# Shaping a minibinder against the amidase AmpD

A tryptophan stood in a loop at the binding site on 1,6-anhydro-N-acetylmuramyl-L-alanine amidase AmpD, offering its broad indole ring to a partner. The target, from unclassified Gammaproteobacteria, was paired with a 64-residue minibinder. No affinity was measured: all structures and outcomes here are computed predictions.

Target sequence: MLVINDHKIDGIDYIPSPNCEERPKNFFPEIIVIHAISLPKGKYITKNIVDLFTNNLDIKLHSSFESLDGVRVSAHILIPRDGSILQFVPFNKKAWHAGISSFGKKTNCNDFSIGIELEGSDHDDFDERQYNSLNKILVTLMEYYGIKKKDIVGHSDIAPDRKTDPGPRFDWNRIK

Starting binder: MLTKEEFRRLYKEEIRRFGGKVDAADALFALFDRLGLPDPEDINDSPGAPVDLDEVYEKYVRKQ

Here is the predicted structure of the unmutated complex.
């Protein structure tokens, strides 16, 4: 359905993030990690997330943003509430999204994963449009990179004592 | 006794120790381990999720 060209999805907004690097030699995407994010927490101000991922966030905009001073993180894809799709990192490079993490015996999940952020919170269901966009992306990535349904996980699955996203409102039955 | 401002300073030092490649939760867990405090229970979220450092201090650090 979607087309990948040079490890980017054709026809969507590409907003390059500096918070990426080359994957280690012979590493490629093997798993997809689903995240949820809202910035500030519980507020759906997509520009703040774009600014975070591009090192342009004004930390004076909210009292909680002091905690992000000096933080350098990104995801490959962001799906805002309206179901639009933003890409920040080519899929053949690692984005900095997983933190301290493991999948089976493998650690450092950034090295071999794709990170997808959905704009959301623990208090709201995700929008139908977000699920529609997510499913298009997942089918495309599974085909292109040979990723299986069992290898689509939540951040909470790879960092179970540290992370809770995508949270209780994400409906895993809505993805294949 | 650790003051709020000393706590903030130590938190920012944790971010620097990781070269910034961690989020607030990772930095706080590392800091709490360094301080000998139990892991905070309700600050985890997605990558780049902010935390309110004053609230964390009052709830988990200020020995109330």

In the starting model, the binder's first helix lay along target residues E66 to G70. The following loop reached target E21, R72 and W96, while a later loop, around binder positions 44 to 52, ran past target I37, L39 and F65. Each mutant was built from and compared with the reference, the best design up to that point. All mutations were in the binder.

## 1. K12P, N44A, P47L and L53K

The combination of K12P, N44A, P47L and L53K was likely a severe setback. No reliable bound arrangement emerged. In the reference, helical K12 formed a salt bridge with target E66, and helical L53 packed against target E66 and S67. In the later loop, N44 hydrogen-bonded to the backbone of target R162, and P47 rested on target H35, H97 and E117. Proline may have disrupted the first helix, and alanine lacked asparagine's bonding amide, but no single mutation could be blamed.

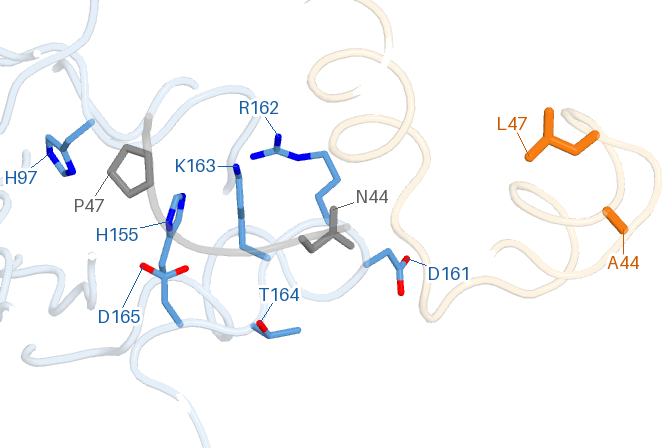
P47L and N44A, laid onto the earlier pose near target H97, R162 and T164, with old side chains gray, new ones orange and target residues blue. These views use one predicted model apiece and draw its polar contacts as dashes; the discussion ignores those that don't recur across predictions.

## 2. K21R

When K21R was made, predicted binding stayed put. Like lysine, arginine at this loop position formed a salt bridge with target E21 and packed on target W96. Both residues carry a positive charge on a long stalk, which probably made them interchangeable here. The reference was retained.

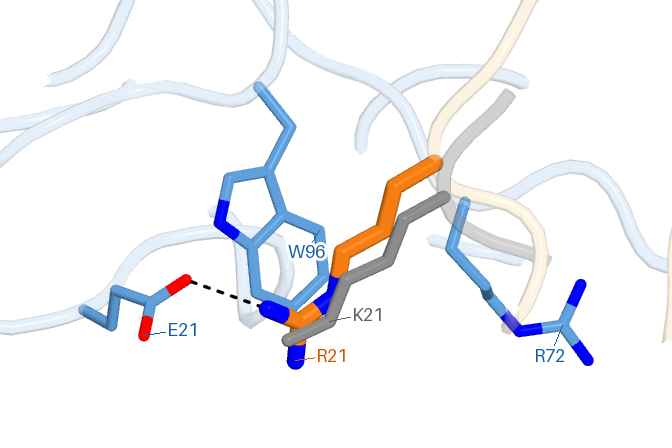
K21R beside target E21, R72 and W96.

## 3. I15N

Next came I15N, which tended to worsen binding in the model. Isoleucine in the first helix had packed on target G70, whereas asparagine only grazed target D69, G70 and V71. Glycine leaves its backbone exposed, and a branched hydrocarbon presumably covered that surface better than a polar amide. The mutation was dropped.

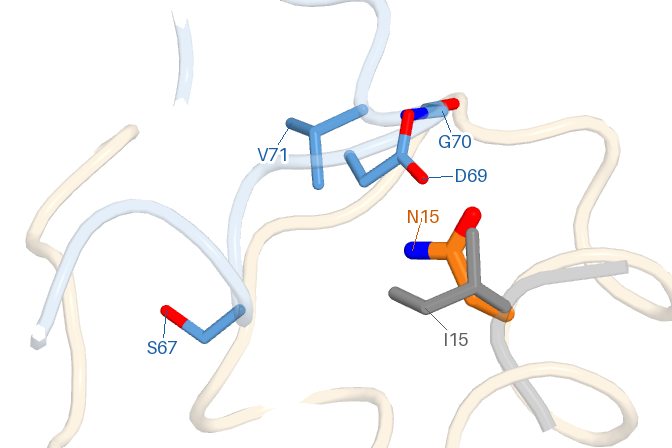
I15N with target S67, D69, G70 and V71.

## 4. S46D

Carrying S46D, the binder was predicted to bind like the reference. This loop serine had hydrogen-bonded to the backbone of target A36 and packed on target I37 and D165. Aspartate instead packed on target K41 and bonded to the backbone of target G42. One set of contacts apparently replaced another of similar value, and the reference stood.

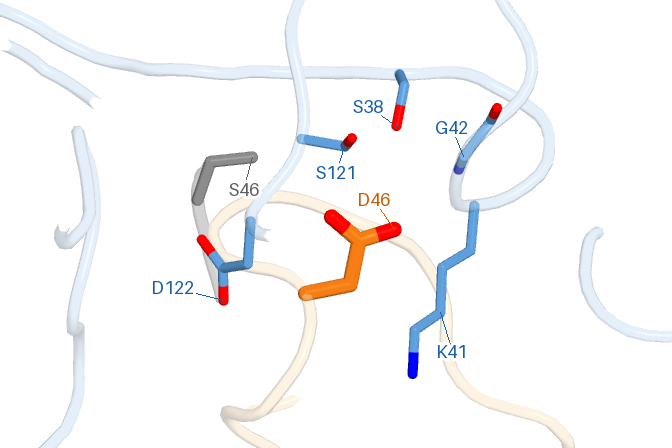
S46D near target S38, K41 and G42, with the old binder laid onto the new pose.

## 5. A25L

The binder with A25L was expected to bind as avidly as the reference. Alanine in the second helix hardly reached target K163, and leucine merely brushed target R162 and K163. The extra hydrocarbon seemed to find nothing to settle against, and it was not kept.

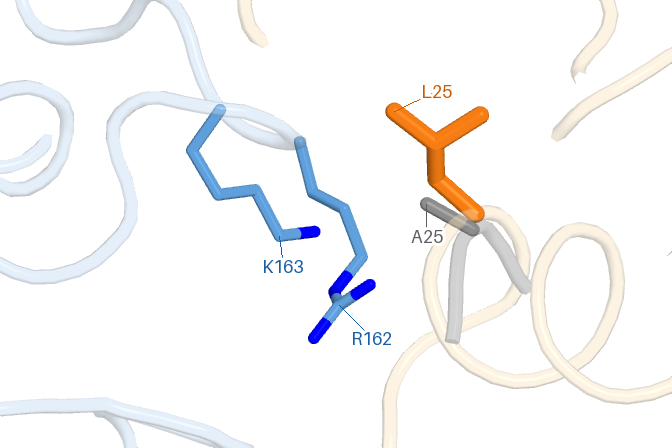
A25L near target R162 and K163.

## 6. R8N, K12H, K21H and A24T

Together, R8N, K12H, K21H and A24T were likely a wash. In the first helix, the salt bridges to target E66 gave way to hydrogen bonds, and H12 packed on target E66 and D69. Binder H21 kept the contact with target W96 but lost the bridge to target E21. At the start of the second helix, T24 packed on target S67, which alanine had only skimmed. Either the bridges contributed little or the new contacts compensated. The reference remained unchanged.

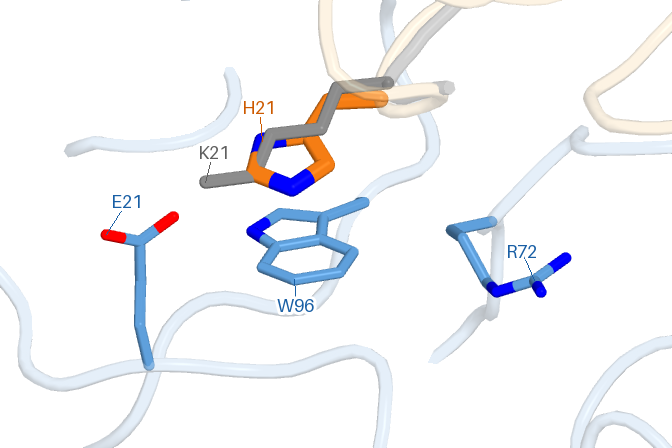
K21H with target E21, R72 and W96.

## 7. S46A

With S46A, computed binding held steady. Alanine preserved the packing on target I37 and D165 but could not hydrogen-bond to the backbone of target A36. As with aspartate, losing that bond had no evident cost, suggesting that the hydroxyl was dispensable. Serine stayed in the reference.

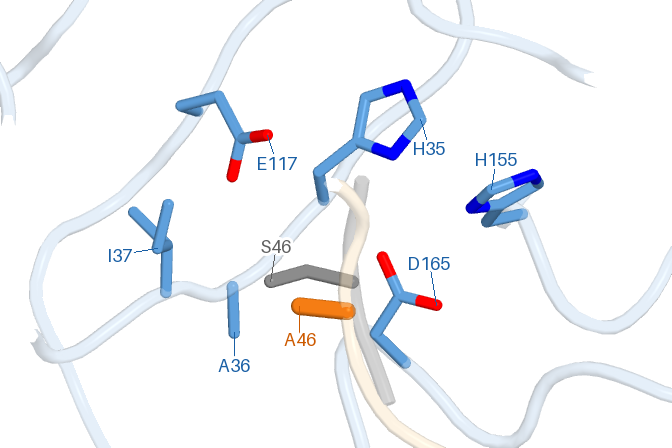
S46A among target A36, I37 and D165.

## 8. F29K, D45V, P50A and L53A

The set F29K, D45V, P50A and L53A tended to weaken predicted binding. Phenylalanine in the second helix had packed on target R162, which the like-charged lysine scarcely touched. In the later loop, A50 retained target S64, F65 and L68 but lost L39. In the third helix, A53 gave up leucine's packing on target E66 and S67. Loop residue 45, previously peripheral, gained a backbone hydrogen bond to target K163. The combined loss of packing plausibly outweighed that gain, and the set was discarded.

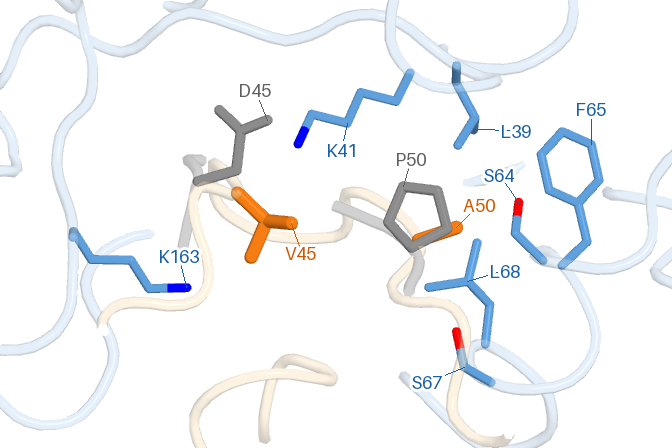
P50A and D45V with target L39, S64, F65, L68 and K163.

## 9. K12G, D26P, D45N and G48L

Carrying K12G, D26P, D45N and G48L, the binder was modelled to bind worse than the reference. Position 12 lost its salt bridge with target E66, while position 26, previously marginal, now packed on target K163. Loop positions 45 and 48 made only glancing contacts before and after. Glycine and proline can both destabilize helices, so the changes at 12 and 26 were plausible causes, though neither was isolated. None of the mutations was kept.

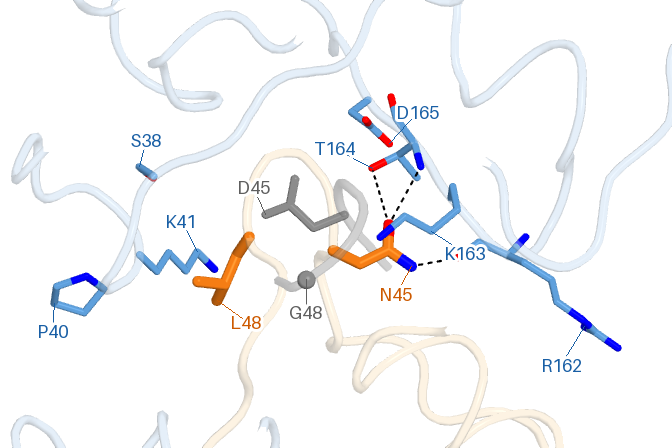
D45N and G48L near target K41, K163 and T164.

## 10. G20P

The binder with G20P was expected to bind less avidly than the reference. This loop glycine had shared a backbone hydrogen bond with target R72. Proline packed on target W96 instead, while binder K21 took over the bond and came close to the like-charged target K94. The rigid ring may have forced a less favorable path on the loop. Glycine was retained.

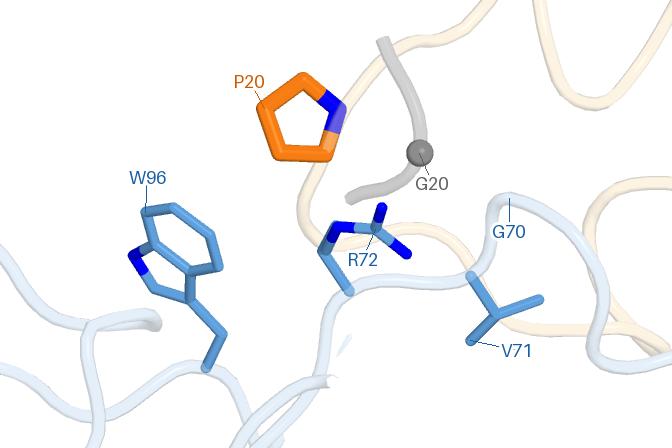
G20P with target G70, V71, R72 and W96.

## 11. P50D

P50D was likely an improvement. Proline in the later loop had packed on target L39, S64, F65 and L68. Aspartate kept those neighbors, added target P40, and hydrogen-bonded to target S64 and the backbone of target K41. Nearby, binder P47 left target H35 and gained a backbone hydrogen bond to target S38. Although the pocket was largely hydrophobic, its polar groups apparently rewarded a short hydrogen-bond acceptor. This mutant became the reference.

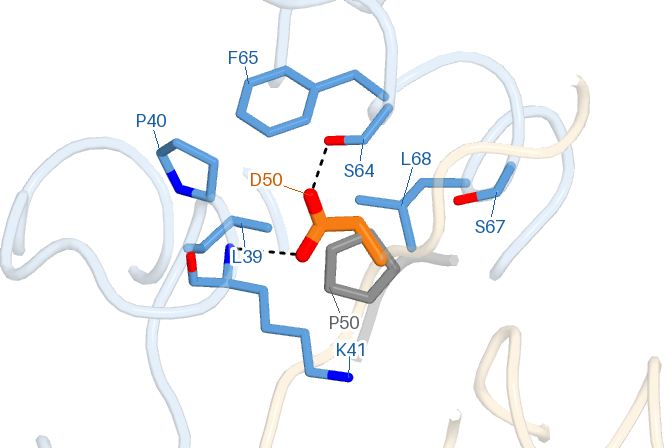
P50D among target L39, P40, K41, S64, F65 and L68.

## 12. G20H

When G20H was made, predicted binding went down. Histidine preserved the backbone hydrogen bond with target R72, packed on that residue and bonded to the backbone of target G70. These contacts did not explain the decline. Since proline had also fared worse, the loop may have needed a backbone conformation most accessible to glycine. The reference stood.

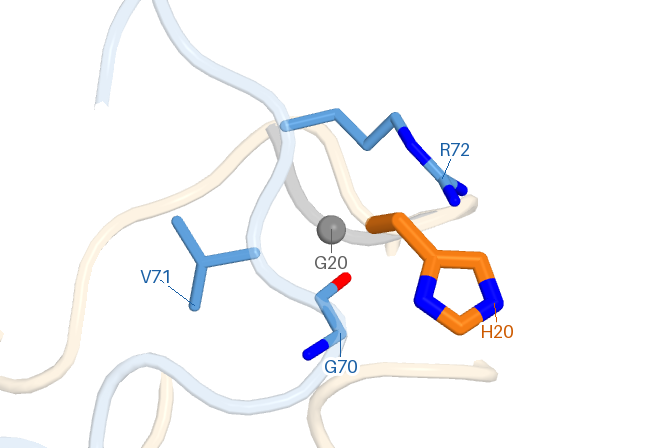
G20H beside target G70, V71 and R72.

## 13. A49G

The mutation A49G tended to leave computed binding alone. The loop alanine had packed on target I37, while glycine only brushed target S67 and L68. Binder P47 also lost its backbone hydrogen bond to target S38. These contacts seemed to matter little in this setting, but their removal brought no benefit, so alanine remained.

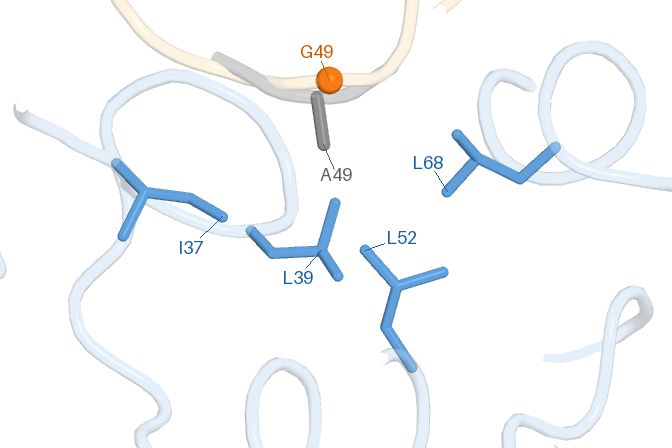
A49G near target I37, L39 and L68.

## 14. P47H

Carrying P47H, the binder was predicted to match the reference. Proline now lay against target A36, S121 and D122. Histidine traded target A36 for I37 and K41, bonded to the backbone of target D122, and still met target S38 through its own backbone. The added contacts may have been offset by the loss of proline's rigidity. The mutation was not adopted.

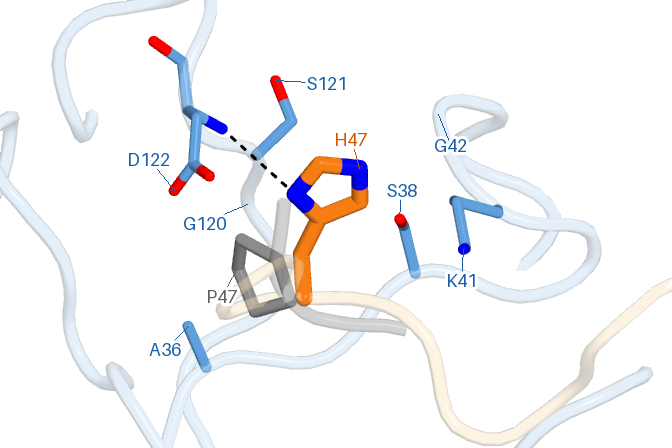
P47H with target A36, S38, K41, S121 and D122.

## 15. A24P

The binder with A24P was expected to bind more avidly than the reference. Alanine had hardly touched target S67, whereas proline packed on target S67 and L68. Elsewhere, binder D26 gained a salt bridge with target K163, and binder A49 formed a backbone hydrogen bond with target S38. Proline is well accommodated at the start of a helix, so it probably added packing without disrupting the fold. This mutant became the reference.

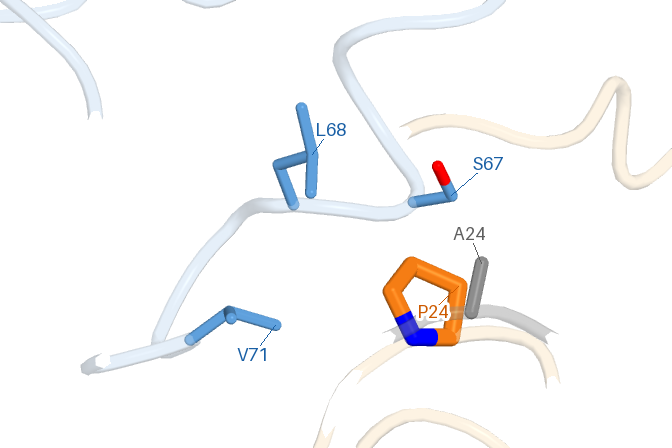
A24P with target S67, L68 and V71.

## 16. P47S

P47S was likely a neutral exchange. Serine preserved the backbone hydrogen bonding to target S38 and the packing on target S121, but gave up target A36 and D122. Together with the histidine result, this suggested that the backbone mattered more than the side chain here. The reference was kept.

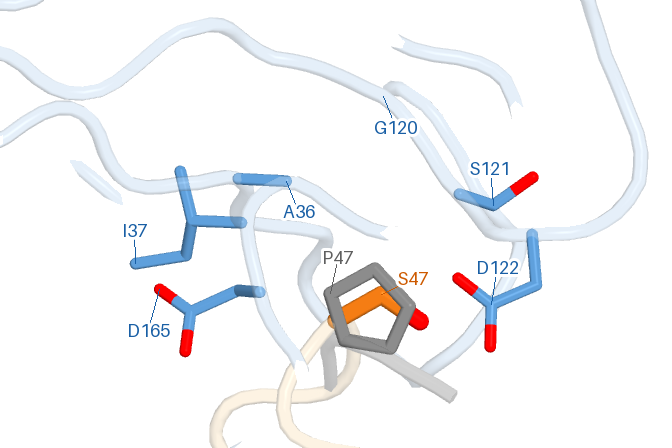
P47S near target A36, I37, S121 and D122.

## 17. K21R, F29Y, S46D and P47S

When K21R, F29Y, S46D and P47S were combined, predicted binding went up. Binder R21 maintained the contacts with target E21 and W96, and Y29 packed on target R162, which phenylalanine by then only grazed. Position 46 had simply rested on target D122. As aspartate, it packed on target K41, G42, S121 and H123 and hydrogen-bonded to target S38, D122 and H123. Binder S47 packed on target A36 and I37 and kept a backbone bond with target S38.

The new network presumably outweighed the repulsion between binder D45 and D46 and target D122. K21R, S46D and P47S had each been neutral alone in earlier references, and F29Y was never isolated, so the gain could not be assigned to any one. The whole set was carried forward.

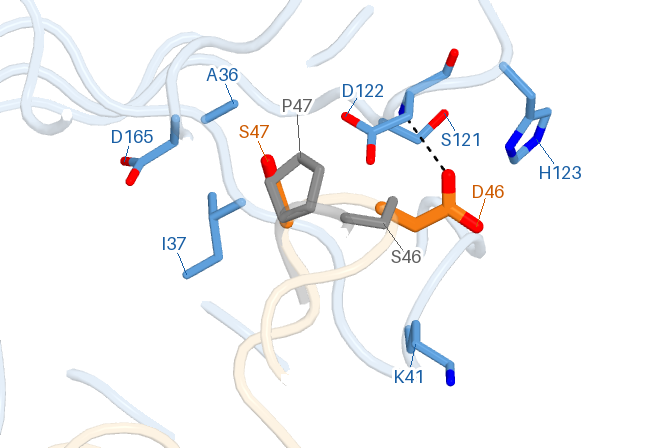
P47S and S46D among target A36, I37, K41, S121, D122 and H123.

## The resulting design

The best design carried K21R, A24P, F29Y, S46D, P47S and P50D. It was predicted to bind far better than the starting binder, and its interface was modelled with confidence.

Final binder: MLTKEEFRRLYKEEIRRFGGRVDPADALYALFDRLGLPDPEDINDDSGADVDLDEVYEKYVRKQ

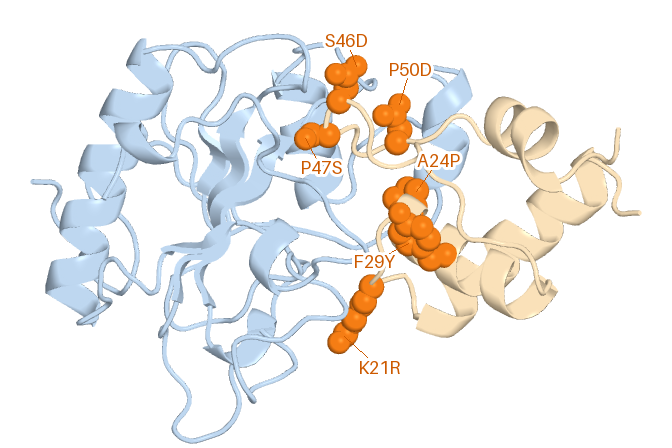
The final complex, with the target pale blue, the binder pale orange and side chains differing from the start shown as orange spheres.

## What the target wanted

The predictions most clearly favored aspartate at binder position 50, bonding to target S64 and K41, and proline at 24, packing on target S67 and L68. They also preferred hydrophobic isoleucine at 15, against target G70, and glycine at 20, beside target R72.

Other positions were more permissive. Lysine or arginine suited binder position 21, between target E21 and W96, and position 47 accepted several side chains while its backbone engaged target S38. Aspartate at 46 and tyrosine at 29 were favored only as part of a combination. Basic residues at 8 and 12 complemented target E66, although a mutant with neutral polar replacements held level.

The predictions argued against asparagine at 15 and against proline or histidine at 20. More tentatively, because the evidence came from combined mutations, they discouraged placing proline or glycine within the helices and stripping away the packing at binder positions 29, 50 and 53.